# A minibinder on the strands of a Legionella glyoxalase-related protein

The surface that this binder covers is a group of β-strands bordered by helices and a short loop. It offers exposed backbone for hydrogen bonding, along with aromatic, aliphatic and charged side chains. It belongs to a glyoxalase-related domain-containing protein from Legionella pneumophila, and the sequence shown may be a single domain of it.

Target sequence: MTSLIEFKKQAKILRDFLGQKNHDITHSSCLEAIAIMNGFKNWNTMSGIFAKNGNALEKRSKTWICDTCGGLIQKPEEGWVEWIVSVPKNEAYGLRLAHRAGYGSNGSSCQYNEELVYKQYGGIINDGELSWYLGDGGLMLLLTLLEEQQIPQDQVLEMIKRLHIPEYEHARRHFNE

Starting minibinder, 71 residues: MIRVRVTVDVRPGEDRYVRVHVDDDEGPAYISILVVWEPDDDGDLRPVVYVKVNAPVPVEYEVRVDPVEVD

This is the structural model for those sequences.
Amino acid sequence: MTSLIEFKKQAKILRDFLGQKNHDITHSSCLEAIAIMNGFKNWNTMSGIFAKNGNALEKRSKTWICDTCGGLIQKPEEGWVEWIVSVPKNEAYGLRLAHRAGYGSNGSSCQYNEELVYKQYGGIINDGELSWYLGDGGLMLLLTLLEEQQIPQDQVLEMIKRLHIPEYEHARRHFNE
Amino acid sequence: MIRVRVTVDVRPGEDRYVRVHVDDDEGPAYISILVVWEPDDDGDLRPVVYVKVNAPVPVEYEVRVDPVEVD
């Protein structure tokens, strides 16, 4: 967890580096750059969040990628975490992140269709809001899913990385490029 | 704690998948209910009900399946 002091130190390092390259950039401009690099609109927004919450980062500036349409999930309330549980075997699979109904880029639902899941896969949908799987509580939920061993562990581990490792969600699309 | 009672109207022999969104003061609950019809040993169809519940708090629920006549 990176603190406000560490971000201010990064801004100072950035300014010193640019100064060595003959770019006379103000400290406040470097703070704005650090804020933008960490997904905030500006330094005032970032510093306000950190002053209020200590080491917490505001999750609202982070975006995710819908597994159905490939488009951006811009806010937690736009996202949906879902998987299929087969009946009667009670085997889980297909863990994914999708746009919540009404937010898909093409106006179509990005979520699993309950009729198709039942008729084609013999299953029932288990799901919830993306916001439930964010933050410390969300990490605990994902770790619980991992321990229960119903969903393939590689799928749960990938979701943990996508939701809880900074920058992983967008970086993963460029692996092997 | 969220308390929910759901009644699902079904036509005998017709499978039914129902999604229920409960918007409670303690938080939302999402309940998926699947009713399928399976033959018993005598060949008569009987309903089998599968329920999955997701919520941020404990949920106490009851699901009732009511056959609906066509007439």

All structures and effects on binding described here are computed predictions, not laboratory measurements.

The starting binder meets the target mainly through its second, third and fourth strands. Its Tyr17 and Ser32 hydrogen-bond to the backbone of target Ile125. Binder Asp15, Tyr17, Leu34 and Val36 gather around target Tyr118, while binder Pro28, Tyr30, Asn54 and Pro56 lie against target Trp132. Each variant is made from the best design so far and compared with it.

## I33T, L34F and K52R

Together, I33T, L34F and K52R are expected to reduce affinity, and the starting design stays. On the binder's third strand, Ile33 originally grazes target Ile124 and Leu34 rests on Tyr118. On the fourth, Lys52 lies against target Val85 and Ile124 and hydrogen-bonds to Asn90. The variant has no reliable placement, so its contacts are unknown and no single change can be blamed.

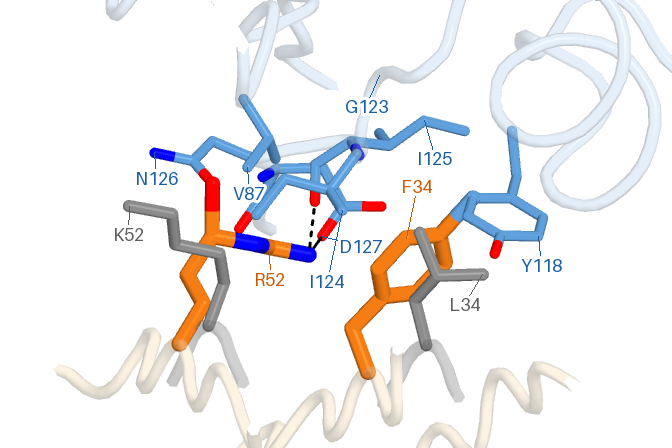
K52R and L34F, with old side chains in gray, new ones in orange and target residues, including Tyr118, Ile124 and Asn126, in blue. Here and below, any dashes link polar atoms that lie close in one sampled model; the text goes by what most predictions agree on, which may be fewer bonds.

## L34A

L34A alone is also expected to reduce affinity and is set aside. Alanine lacks the branched hydrocarbon with which leucine reaches the ring of target Tyr118. Lost nonpolar contact is a plausible cause, although the modelled complex is too uncertain to confirm it.

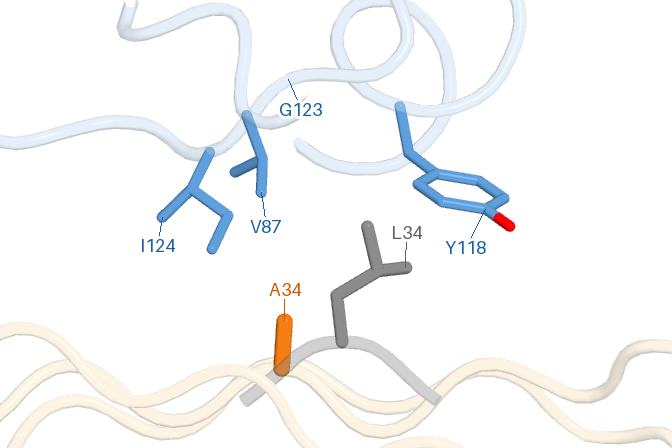
L34A beside target Val87, Tyr118 and Ile124.

## A55S

The change A55S is expected to enhance affinity greatly, and it is carried forward. This binder loop position only brushes target Trp132 as alanine, and Trp132 and Leu141 as serine. Next door, binder Asn54 trades a hydrogen bond with target Asn126 for one with Tyr133. The serine may act by adjusting the loop, since its own contacts hardly explain so large a gain.

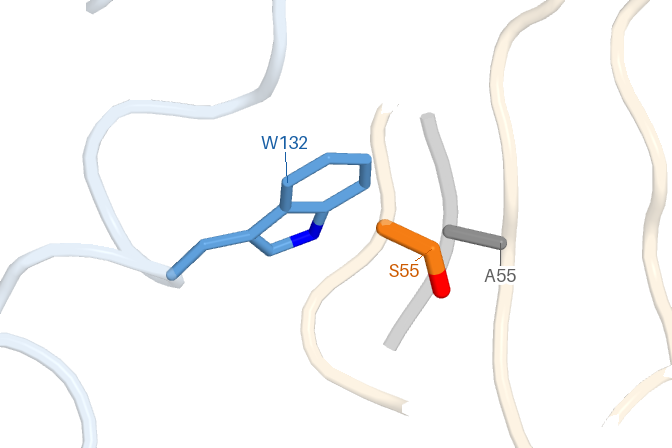
A55S near target Trp132.

## V53T

With V53T, the expectation is a large reduction in affinity, so valine stays. This fourth-strand residue makes only glancing contact with target Asn126, yet the threonine variant cannot be placed with confidence. A hydroxyl in place of a methyl group might disturb the binder's own packing, but the interface contacts offer no explanation.

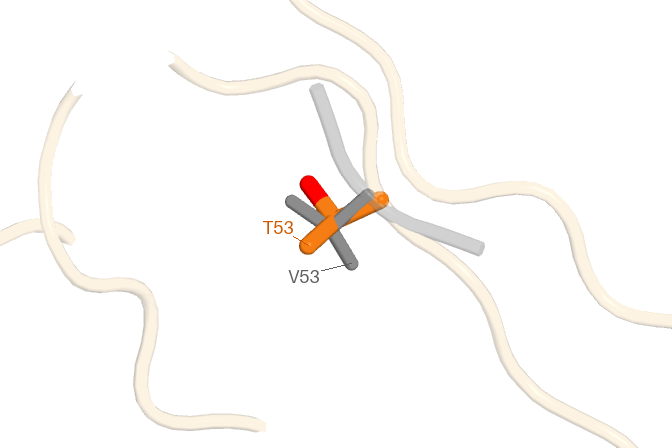
V53T, with no target residue close enough to be drawn.

## L34I, V36T and Y50M

The combination of L34I, V36T and Y50M is expected to reduce affinity sharply and is dropped. Binder Leu34 and Val36 had pressed on target Tyr118, and Tyr50, on the fourth strand, had covered the target loop at Val87 and Pro88. No dependable binding arrangement emerges. Reshaping three packing residues at once may spoil the fit, but their effects cannot be separated.

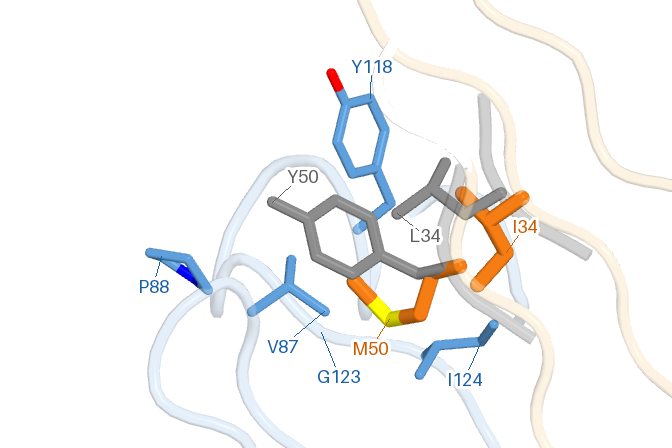
Y50M and L34I, laid onto the earlier design's pose, with target Val87, Pro88 and Tyr118.

## D15N

D15N is expected to reduce affinity greatly, and aspartate is retained. From a binder loop, Asp15 both touches target Tyr118 and hydrogen-bonds to it. Asparagine is similar in size but neutral, and an amide generally accepts hydrogen bonds less strongly than a carboxylate. That difference may matter here, though the variant's contacts remain unresolved.

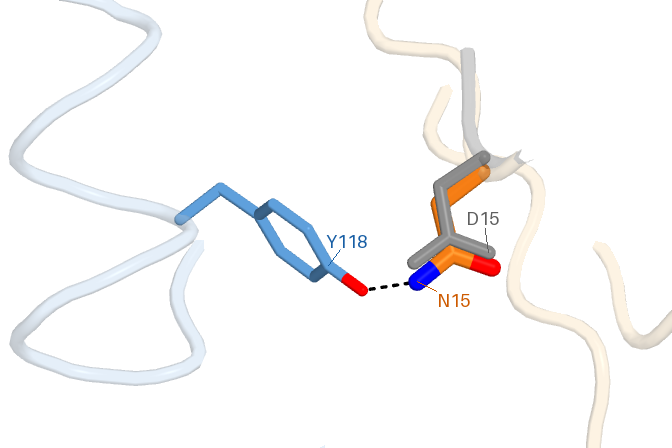
D15N next to target Tyr118.

## D15G, Y50V and S55N

A steep reduction in affinity is expected from D15G, Y50V and S55N, and none is kept. The changes remove the binder's carboxylate beside target Tyr118, its ring over Val87 and Pro88, and its recently acquired loop serine. Any of these losses could contribute, and the variant finds no convincing position on the target.

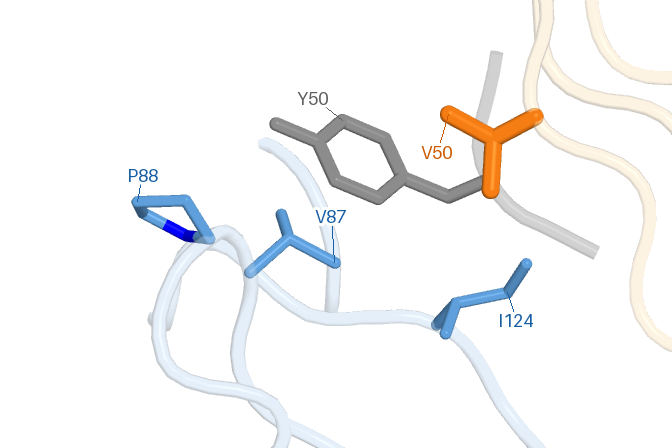
Y50V, superimposed on the earlier design's pose, with target Val87, Pro88 and Ile124.

## Y17R

The second-strand change Y17R is expected to reduce affinity severely and is discarded. Binder Tyr17 fits against target Glu114, Tyr118 and Ile124 while bonding to the Ile125 backbone. Arginine could in principle pair with the glutamate, but no trustworthy complex is predicted. A flexible, charged chain is probably a poor substitute for the ring and its well-placed hydroxyl.

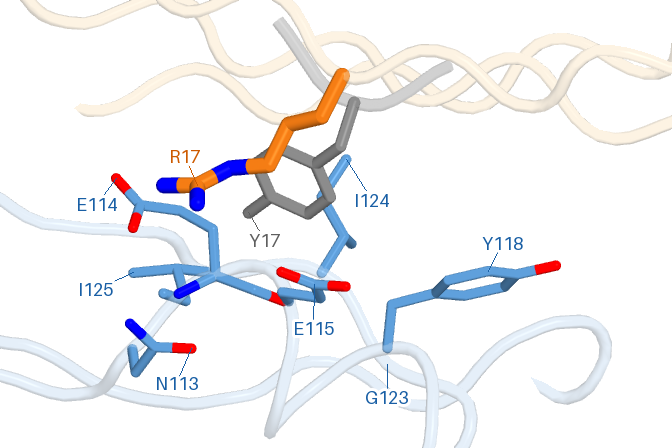
Y17R, overlaid on the earlier design's pose, among target Glu114, Tyr118, Ile124 and Ile125.

## K52A

K52A is expected to enhance affinity greatly, and it joins A55S in the best design so far. The lysine had touched target Val85, Ile124 and Asn126 and hydrogen-bonded to Asn90. Alanine keeps only the contacts with Ile124 and Asn126, and binder Ser32 also loses its packing against Ile124.

The gain thus comes with fewer contacts. One interpretation is that confining a long, charged side chain and stripping away some of its water costs more than its hydrogen bond repays.

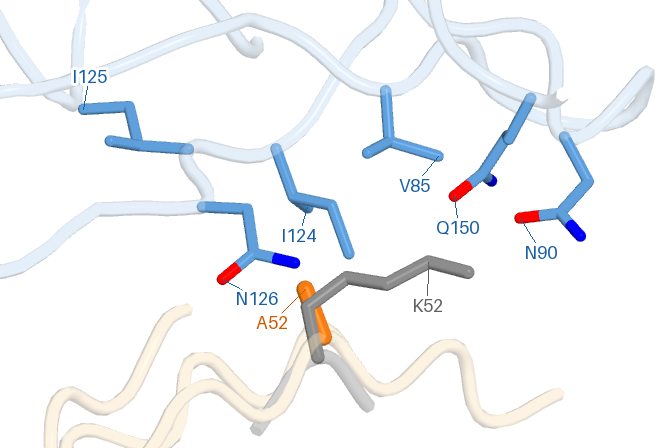
K52A with target Val85, Asn90, Ile124 and Asn126.

## R64E

Affinity is expected to stay about the same with R64E, which is not adopted. Neither residue at this fifth-strand position makes a lasting contact with the target, which probably explains why reversing the charge matters so little.

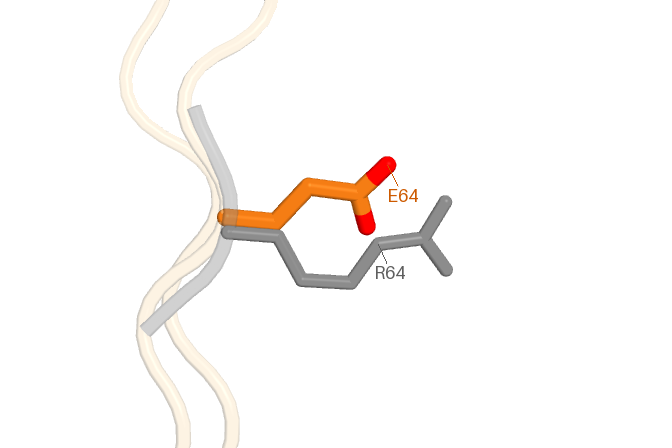
R64E, with no target residue near enough to appear.

## Y50I

Y50I is expected to reduce affinity, so tyrosine remains. Isoleucine still meets target Val87 but exchanges Pro88 for Ile124. Aromatic rings often stack well on proline, and the broad tyrosine may cover this target loop better than a compact aliphatic group can.

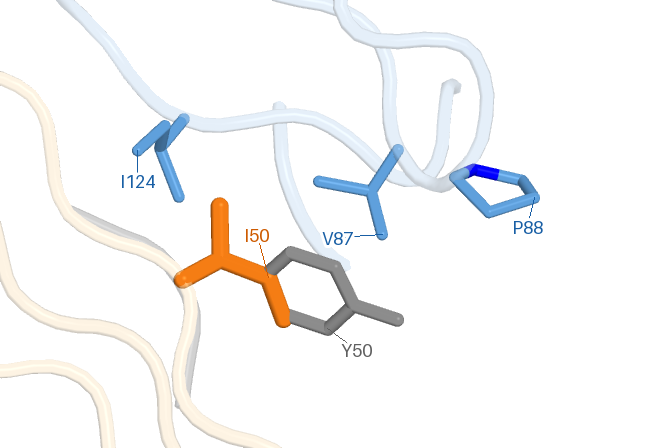
Y50I against target Val87, Pro88 and Ile124.

## Y17A

The truncation Y17A is expected to reduce affinity greatly and is not kept. Alanine touches only target Glu114, giving up Tyr118, Ile124 and the hydrogen bond to the Ile125 backbone. Binder Tyr30 also loses its bond to target Arg100. Taken with Y17R, this suggests that Tyr17 helps seat the binder, although neither variant separates the ring's role from the hydroxyl's.

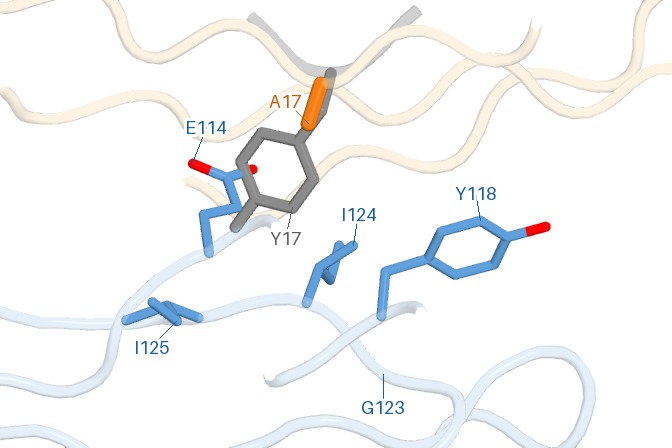
Y17A facing target Glu114, Tyr118, Ile124 and Ile125.

## D9R, P28K and V36R

As a group, D9R, P28K and V36R are expected to enhance affinity, and all three are carried forward. On the binder's third strand, Lys28 replaces proline's contact with target Trp132 by a salt bridge to Glu129. Arg36 keeps valine's contact with target Tyr118 and, being longer, also reaches Val87. Binder Tyr30 gains a contact with target Gly128.

Position 9, on the first strand, has no persistent target partner before or after. The salt bridge and wider packing are both plausible sources of the gain, but no variant isolates either.

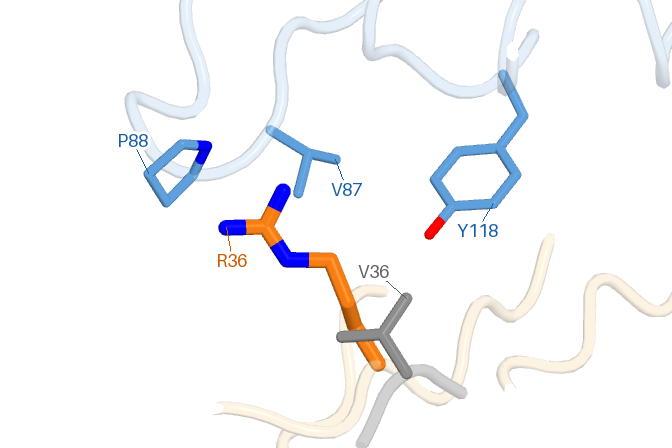
V36R alongside target Val87, Pro88 and Tyr118.

## R19L, Y30F and L34F

Combining R19L, Y30F and L34F is expected to reduce affinity drastically, and the variant is dropped. Binder Arg19 had formed a salt bridge with target Asp127. Tyr30 had lain against target Trp80, Gly128, Glu129 and Trp132, with hydrogen bonds to Arg100 and Glu129, while Leu34 had nestled among Val87, Tyr118 and Ile124. The changes remove a charge and a hydroxyl and add bulk at position 34. Each could hurt, but how this variant would sit is unclear.

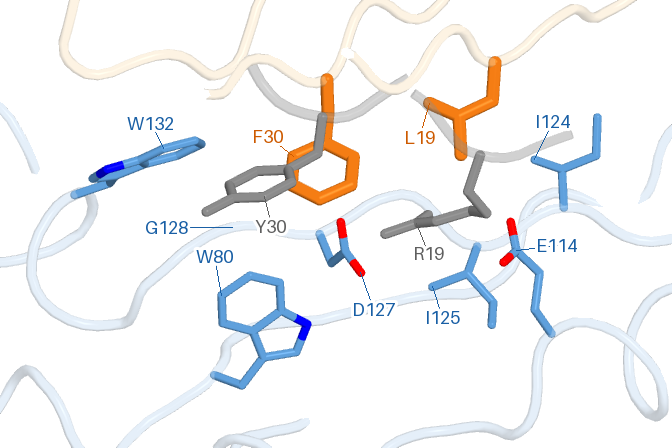
Y30F and R19L with target Trp80, Glu114, Asp127 and Trp132.

## L34Q, R36S and P56Y

Greatly reduced affinity is expected for L34Q, R36S and P56Y, which are left behind. Binder Gln34 still touches target Tyr118 and Ile124, and Ser36 now hydrogen-bonds to Tyr118, but both lose Val87. In the binder loop, Tyr56 keeps proline's contact with target Trp132 and adds Leu141.

Elsewhere, the backbone of binder Val53 gains a hydrogen bond to target Asn126, while Asp15 and Tyr17 stop packing against target Tyr118. The new contacts apparently fail to make up for looser packing around that ring and Val87.

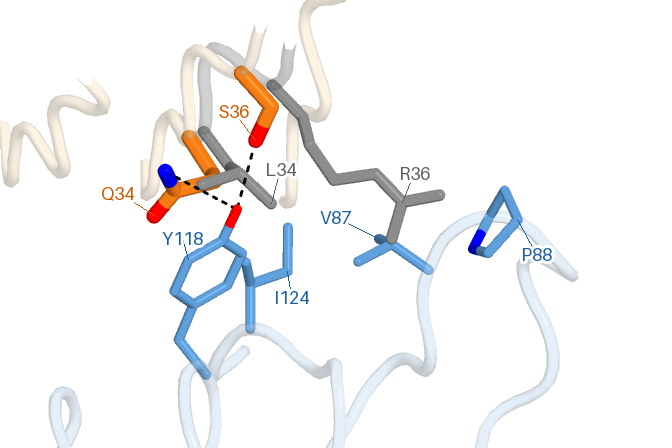
L34Q and R36S near target Val87, Pro88, Tyr118 and Ile124.

## R19L

On its own, R19L is expected to reduce affinity, and arginine stays. Leucine at this second-strand position touches target Glu114 but cannot replace the salt bridge to Asp127. The penalty is smaller than when Y30F and L34F accompany it, suggesting that one or both of those changes add to the loss.

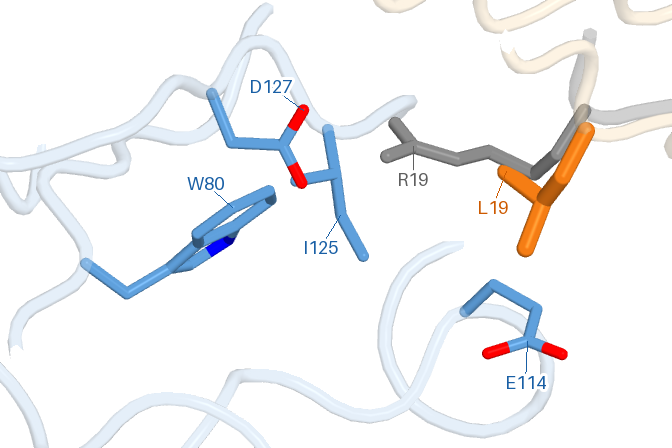
R19L among target Trp80, Glu114, Ile125 and Asp127.

## The resulting design and the target's preferences

The best design overall carries D9R, P28K, V36R, K52A and A55S. Its interface is modelled with confidence, and its expected affinity is far higher than that of the start.

Final sequence: MIRVRVTVRVRPGEDRYVRVHVDDDEGKAYISILVRWEPDDDGDLRPVVYVAVNSPVPVEYEVRVDPVEVD

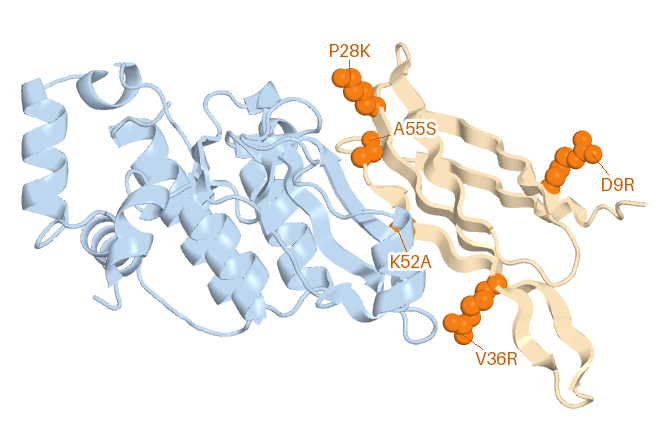
The whole final complex, with the target in pale blue, the binder in pale orange and side chains that differ from the start as orange spheres.

The predictions favor a binder that packs closely over target Tyr118, Ile124 and the Val87–Pro88 loop. Single changes support tyrosine at binder positions 17 and 50 and leucine at 34, together with aspartate at 15 to bond to target Tyr118 and arginine at 19 to pair with Asp127. The largest predicted gains come from small residues, alanine at 52 and serine at 55.

Lysine at binder position 28 and arginine at 36 are favored as part of a group that also includes Arg9. Binder Tyr30, Ser32 and Asn54 supply further hydrogen bonds, though their individual worth is untested.

The predictions disfavor removing the rings at 17 or 50, shortening Leu34, neutralizing positions 15 or 19, and keeping a long lysine at 52. Similar shape is no guarantee of safety either, since both D15N and V53T are expected to cost a great deal of affinity.